# Reshaping a minibinder against a Lactobacillus lipase

Our target is a Lactobacillus lipase: MEGPEEIKKFLSQNNEGKSLTREELLKQVEAARALFKATDEKREAGLPHEIPEVDQFNDLLYGLDPKYNLLDVYLPSERQAGSPIPVIINIHGGGWIYGTKETYQIYCLSLAKYGFAVVNASYRLAPSVQFPAELEDLNQVFQWICKPEHAERYQLDLKNIFVIGDSAGAQMAEQLLVAYTNSEYRKHFGYQVPKLNIKAAVLNCGAYLLAQTDYMAGPSEIYFTPEVRIKNHDQLNAEKYLTSKMPPLFLMTATEDFLRDSTFLLSGYLRAKGIYHELHSYGDSDAPRLHDFQLHLDDPIATKCTSEEIEFFRKYMSS

Our starting minibinder has 63 residues: MTLREKAMKILKEIAEEKGIDLPEFIMVFLRNGRAYLYWPGATQEEVKIAYELGKEVLKRLKS

A model of the two together, with the target as the first chain:
């Protein structure tokens, strides 16, 4: 290291991407999947997949893929028949390569206990698909929800829709919200605005600013291929299209979240555009928290975080 | 050796020195002058360990 400027340059050179062969990239994908699976298994060991406080309507088909285009609806068991219930749409994380509605079932049941209908969807995953296929699937979830027969059958209050997403799911939630609030961005996808009112959203530990950063270096390059990064640049550049029509946002990160700075950068973009949001970071030097800590139901800080997010949703509910 | 590979080597050296068992697969992310560990299935005690290891990795990278 030669001088102060070379030391600064060295320290600022973090995980800059190398050009990987597809074979090398697929090996990284398998390693990441194993990591996510082990994490899920450890977190969920001994926890119930059925609880008396919540009724489940499982494996409802919303699209063409018979394995991945399935969603569940979770309803509080103590509910008044025929009365609409405010809705949380869960968009699961897993780095665009991993996860299903089952990996988030226990978490989503805990959300339903707060008096919400929870829609918990699977979507197709890389490497079987590439960007924007996962957004296409998630758009179909929103279109499924706003159909009158589904809203009536499952008591979905279309005037009070809330979105929660974490990690890759937070990123896709951001993209969908931009597409639903800015017609210039939406035309890149060909989506229609769903006939429902999204009143607020929670974005947990998300990866944002994909067009301006290298936060997605590594296994997720199998979804955001070199071809995608060129061909779909405008679609990846969601933050260019943020407007004041965005719903109120609760941005969440943790002191040791490896995506923490992505959340701070998004907050700066939102602030510059006059878009209302709250920025929340959990943990401190005595009690640090990692990426996606909110999924750990045995953690009091996770419970505190979730209760604050629910209160944020209640704040923006319409009568 | 890439910066990430150097950070992983340092992480393993620190863990050996301190008698800390690292998971079979662990990741180190270097972002904006910080080192972050992603530790699968970390308990709350292991989260504190990961936090301290990240600080030590960064300290040794600077030396």
């Amino acid at each position: 290291m030669e001088g102060p400027e070379e030391i600064k340059k060295f320290l600022s050179q973090n995980n800059e991407g190398k050009s990987l062969t597809r074979e090398e990239l697929l090996k990284q994908v398998e390693a990441a999947r194993a990591l996510f699976k082990a994490t899920d298994e450890k977190r969920e060991a001994g926890l119930p997949h059925e609880i008396p406080e919540v009724d489940q309507f499982n494996d409802l088909l919303y699209g063409l893929d018979p394995k991945y285009n399935l969603l569940d609806v979770y309803l509080p068991s103590e509910r008044q028949a025929g009365s609409p219930i405010p809705v949380i749409i869960n968009i699961h994380g897993g780095g665009w390569i991993y996860g299903t509605k089952e990996t988030y079932q226990i978490y989503c049941l805990s959300l339903a206990k707060y008096g919400f209908a929870v829609v918990n969807a699977s979507y197709r995953l890389a490497p079987s698909v590439q960007f924007p296929a996962e957004l296409e699937d998630l758009n179909q979830v929103f279109q499924w929800i706003c159909k009158p027969e589904h809203a009536e059958r499952y008591q979905l209050d279309l005037k009070n829709i809330f979105v929660i997403g974490d990690s890759a799911g937070a990123q896709m939630a951001e993209q969908l919200l931009v597409a639903y609030t800015n017609s210039e961005y939406r035309k890149h996808f060909g989506y229609q605005v769903p006939k429902l009112n999204i009143k607020a959203a929670v974005l947990n530990c998300g990866a944002y600013l994909l067009a301006q950063t290298d936060y997605m270096a590594g296994p997720s390059e199998i979804y955001f291929t070199p071809e995608v990064r060129i061909k779909n640049h405008d679609q990846l550049n969601a933050e260019k299209y943020l407007t004041s029509k965005m719903p109120p946002l609760f941005l969440m990160t943790a002191t040791e979240d490896f995506l923490r700075d992505s959340t701070f950068l998004l907050s700066g973009y939102l602030r510059a555009k006059g878009i209302y949001h709250e920025l929340h970071s959990y943990g401190d030097s005595d009690a640090p928290r990692l990426h996606d800590f909110q999924l750990h139901l045995d953690d009091p800080i996770a419970t505190k975080c979730t209760s604050e997010e629910i209160e944020f949703f209640r704040k923006y509910m319409s009568s | 050796m890439t910066l990430r590979e150097k950070a992983m080597k340092i992480l393993k050296e620190i863990a050996e020195e301190k008698g800390i068992d690292l998971p079979e697969f662990i990741m180190v992310f270097l972002r904006n002058g910080r080192a972050y560990l992603y530790w699968p299935g970390a308990t709350q005690e292991e989260v504190k360990i990961a936090y301290e290891l990240g600080k030590e990795v960064l300290k040794r990278l600077k030396s």

Let's look at the site. A target helix offers greasy L35 and F36 alongside polar T39 and K42. Nearby loops present acidic E256 and D257, aromatic F258, and nonpolar P288 and L290. Every structure and outcome here is computed, with no experiment behind it.

## 1. R4H

We begin in the binder's first helix, where R4 grazes target N15. It would seem that R4H leaves predicted affinity about where it was. Histidine rests against target N14 and the binder shifts, without evident benefit. The starting design remains the running best.

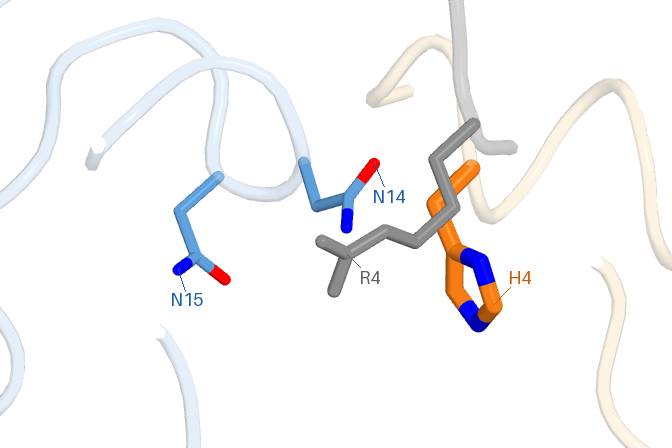
R4H near target N14 and N15, with the old side chain gray, the new one orange and target residues blue. Here and below, any dashes link polar atoms that lie close in one sampled model; the text counts only contacts that most of the models share.

## 2. Y51T and L61F

In the binder's second helix, Y51 lies against target E256, S285 and P288, while L61 brushes target F10. With Y51T and L61F in place, the binder appears to match the running best in predicted binding. Its placement is uncertain, so contacts cannot explain the tie. We keep neither swap.

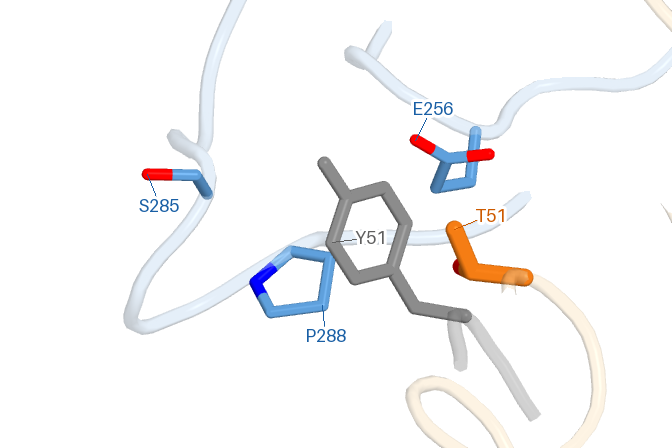
Y51T beside target E256, S285 and P288.

## 3. L3V

Binder L3, in the first helix, leans on target F10 and Q13. After L3V, the modelled complex stays about as strong as before. We cannot locate the shorter valine reliably, and leucine stays.

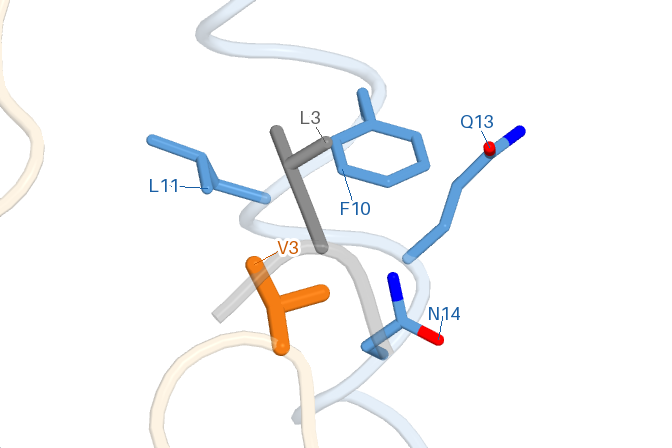
L3V with target F10, L11, Q13 and N14.

## 4. L58I

Binder L58, in the second helix, has no consistent target contact. For L58I, predicted binding moves upward, giving us a new running best.

Isoleucine has no steady partner either. Elsewhere, binder P40 gains target A38, binder R31 loses its hydrogen bond to the target's F258 backbone, and binder N32 loses packing against target D261. The branched side chain may adjust how the helix sits, but these contacts don't explain the gain.

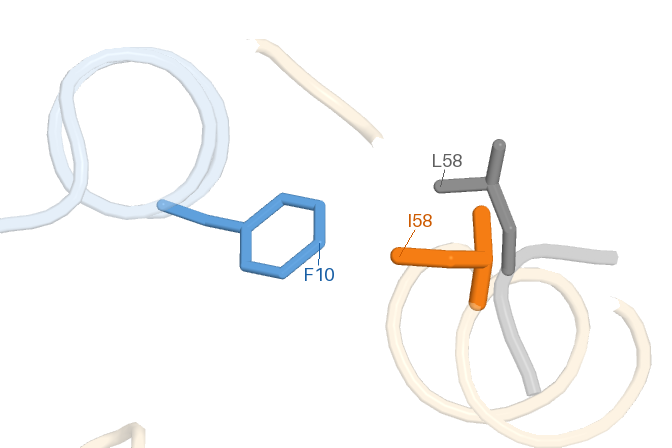
L58I with target F10.

## 5. P40T

Binder P40 sits in a loop against target L35, A38 and T39. The expected effect of P40T on affinity is detrimental. Threonine keeps L35 and hydrogen-bonds to T39, but loses A38. Perhaps that bond cannot repay the loss of proline's rigid, nonpolar ring.

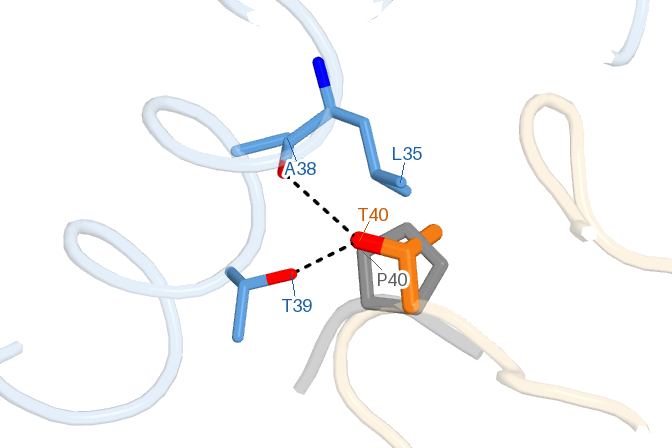
P40T beside target L35, A38 and T39.

## 6. R31Q and S63M

Binder R31, on the first strand, rests on target Y215; the binder's terminal S63 skims target M1 and E2. It would seem that R31Q with S63M leaves predicted affinity lower. No dependable arrangement emerges. Losing arginine's reach and charge could matter, but we cannot separate the swaps.

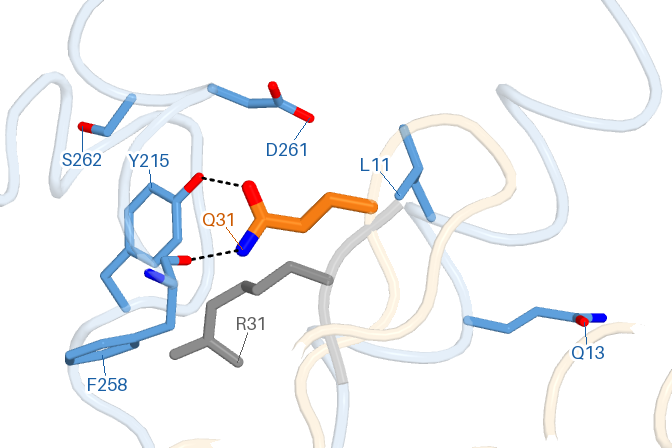
R31Q with target residues including Y215, F258 and D261.

## 7. R34Y

On the binder's second strand, R34 forms a salt bridge with target E256 and a hydrogen bond to the target's T255 backbone. It also lies against like-charged target R260. With R34Y in place, the binder is predicted to underperform the running best by a wide margin. The new contacts are uncertain, but neutral tyrosine cannot form that salt bridge, which probably outweighs any relief from repulsion.

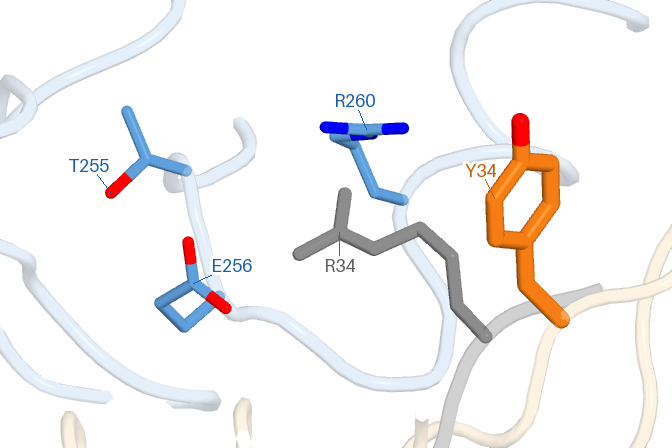
R34Y beside target T255, E256 and R260.

## 8. Q44I

Binder Q44, in the second helix, hydrogen-bonds to target R289 and the backbone of target P288. Owing to Q44I, the modelled complex weakens. We have no trustworthy placement, though isoleucine's inability to make side-chain hydrogen bonds is a plausible cause.

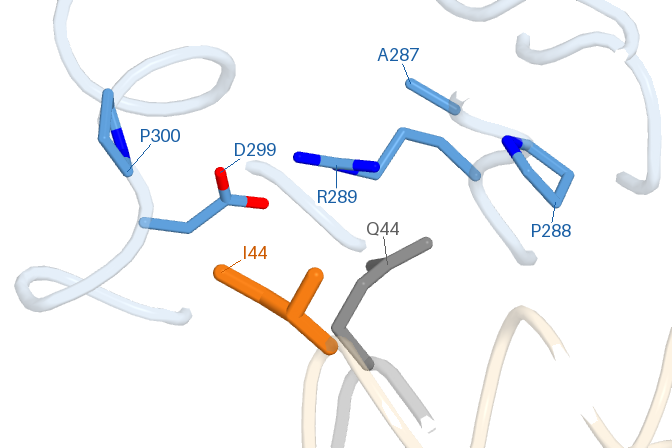
Q44I with target residues including P288, R289 and D299.

## 9. R34W

We return to binder R34 and its target neighbours T255, E256 and R260. For R34W, predicted binding moves sharply downward. Tryptophan's position is unresolved. As with tyrosine, a bulky neutral ring seems a poor substitute for a flexible, positive side chain beside E256.

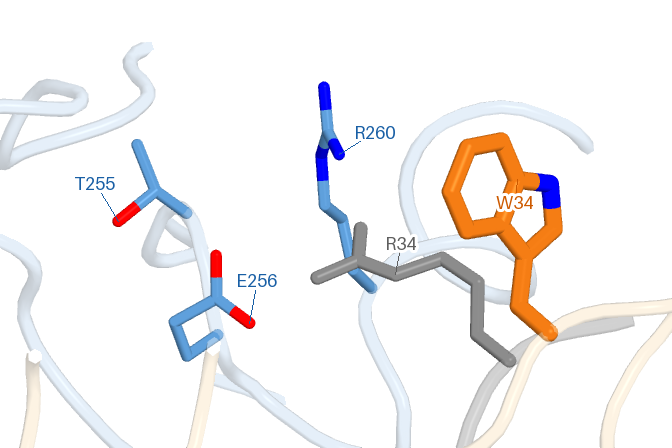
R34W beside target T255, E256 and R260.

## 10. G33D

Binder G33, in the loop between the strands, lightly touches target L11. The computed effect of G33D on affinity is detrimental. Aspartate finds no lasting partner, and the binder shifts: its F25 and P40 lose target A34 and A38 respectively, and its Q44 loses the hydrogen bond to target R289. This turn may need glycine's backbone freedom.

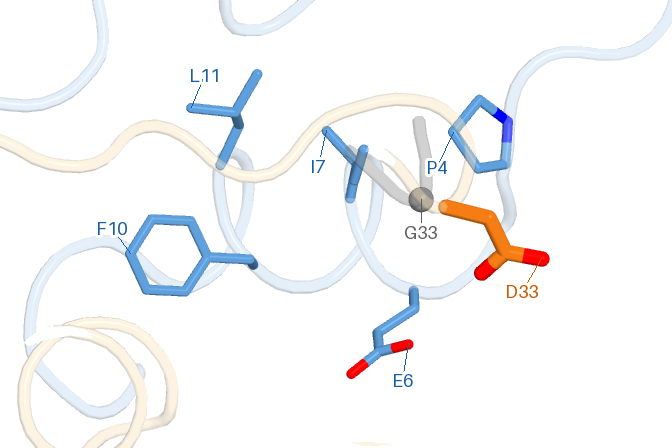
G33D with target residues including I7, F10 and L11.

## 11. V47L

Binder V47, in the second helix, sits against target P288 and L290. It would seem that V47L leaves predicted affinity lower.

Leucine keeps both partners, but the binder moves. It gains contacts with target A287 and D286, while losing packing at target F36 and A38 and the salt bridge from binder E46 to target K42. The larger side chain may lever the binder away from the target helix.

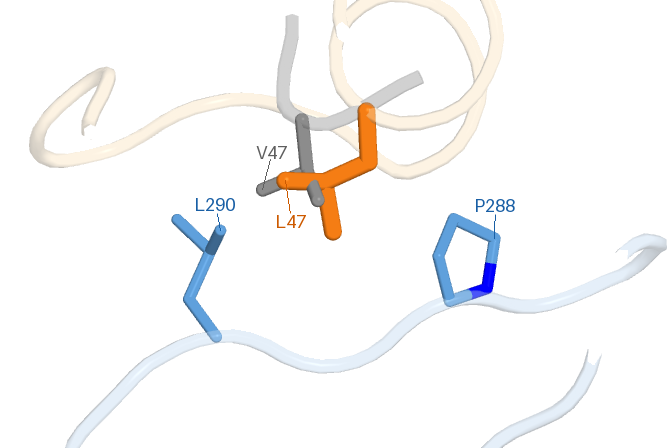
V47L beside target P288 and L290.

## 12. F29Y and G41A

Binder F29, on the first strand, meets target F258, while the backbone of binder loop residue G41 hydrogen-bonds to target K42. With F29Y and G41A in place, the binder is predicted to outbind the running best, and we carry both forward.

Tyrosine retains F258. Alanine keeps the backbone bond and nestles against target T39, K42 and R43. Its methyl group may fill spare room, although this trial isolates neither swap.

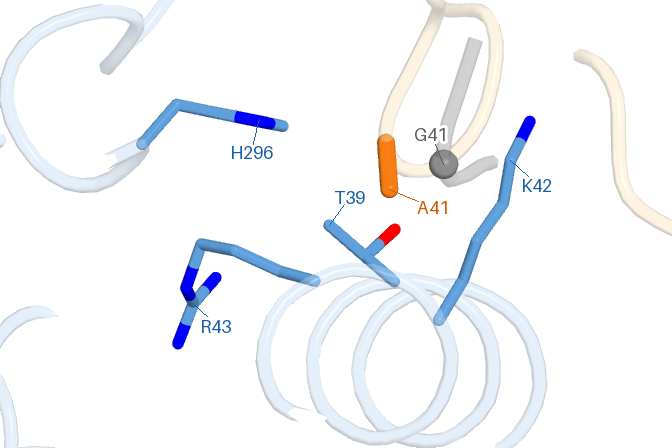
G41A with target T39, K42, R43 and H296.

## 13. R31T and Y36A

Binder R31 touches target Y215. Binder Y36, on the second strand, covers target E256, D257 and F258 and hydrogen-bonds to target R260. Owing to R31T and Y36A together, the modelled complex weakens greatly. Its geometry is unreliable, but shortening both side chains probably strips away packing and polar contacts. We cannot apportion the loss.

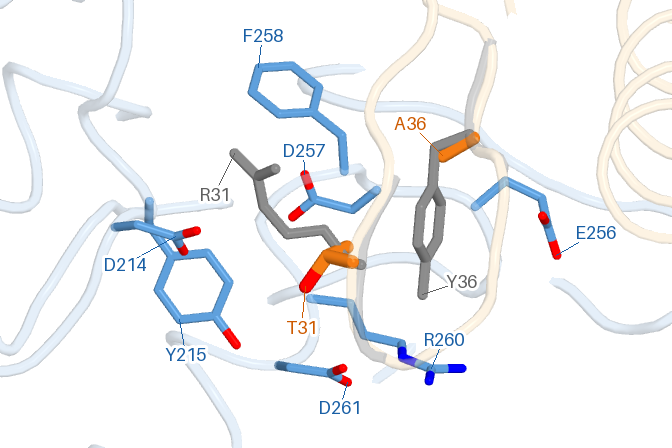
Y36A and R31T laid onto the earlier design's arrangement, with target residues including Y215, E256, F258 and R260.

## 14. V47A

Back to binder V47, still against target P288 and L290. For V47A, predicted binding moves sharply upward, and this becomes the running best.

Alanine only grazes those residues, while binder A42 now meets target L290 and binder Q44 lies against target R289. Recall that leucine fared worse than valine. Together, the results suggest a tight spot where a small side chain lets its neighbours settle in.

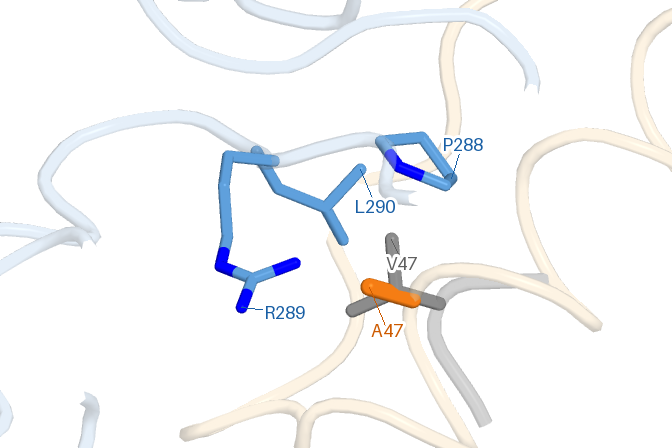
V47A beside target P288, R289 and L290.

## 15. R34K and K48N

Binder R34 still engages target T255 and E256. Binder K48, in the second helix, touches target P288 and hydrogen-bonds to the target's S285 backbone. The expected effect of R34K with K48N on affinity is strongly detrimental.

Lysine preserves R34's hydrogen bond and salt bridge; asparagine keeps P288 but loses the S285 bond. The binder shifts, its F25 sliding from target A34 and L35 to Q28 and A31. Shorter reach at either position could be responsible.

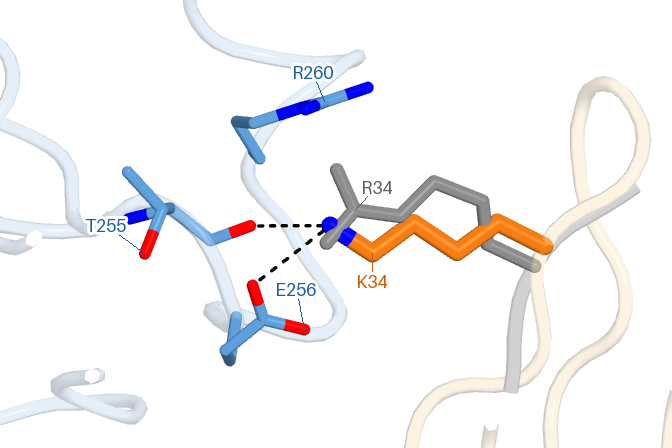
R34K beside target T255, E256 and R260.

## 16. Y29N

Binder Y29 rests against target F258. It would seem that Y29N leaves predicted affinity roughly unchanged, so tyrosine stays. Asparagine still reaches F258, although binder L3 loses a backbone hydrogen bond to target E16. An aromatic ring appears dispensable here.

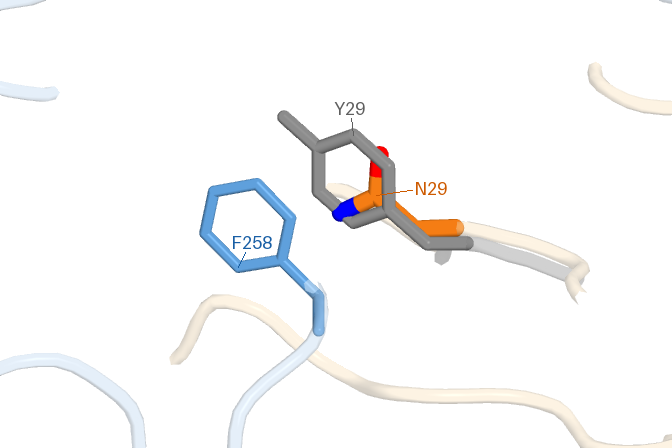
Y29N beside target F258.

## What this target wants

The overall best carries L58I, F29Y, G41A and V47A, and is predicted to bind far better than the start, with a confidently modelled interface.

Here is its sequence: MTLREKAMKILKEIAEEKGIDLPEFIMVYLRNGRAYLYWPAATQEEAKIAYELGKEVIKRLKS

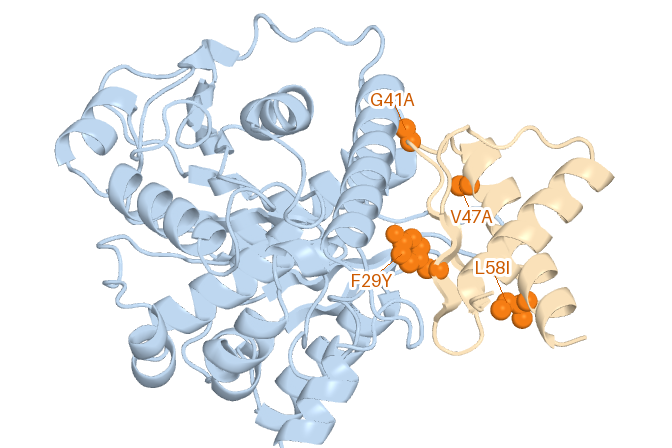
The final complex, with the target pale blue, the binder pale orange and side chains that differ from the start as orange spheres.

The predictions favor nonpolar cover for target L35, supplied by binder F25, M27, Y38 and P40, with binder E46 pairing with target K42. Of these, only P40 is tested directly. At the target's E256 loop, they favor arginine at binder position 34, supported by Y36 and R31. Near target P288, they favor hydrogen-bonding side chains with reach, binder Q44 and K48, though the evidence for R31, Y36 and K48 comes from paired swaps.

They also favor small alanine at binder position 47, probably alanine at 41, and isoleucine at 58, while position 29 looks tolerant. They argue against aromatics at 34, extra bulk at 47, aspartate at 33, threonine at 40 and isoleucine at 44.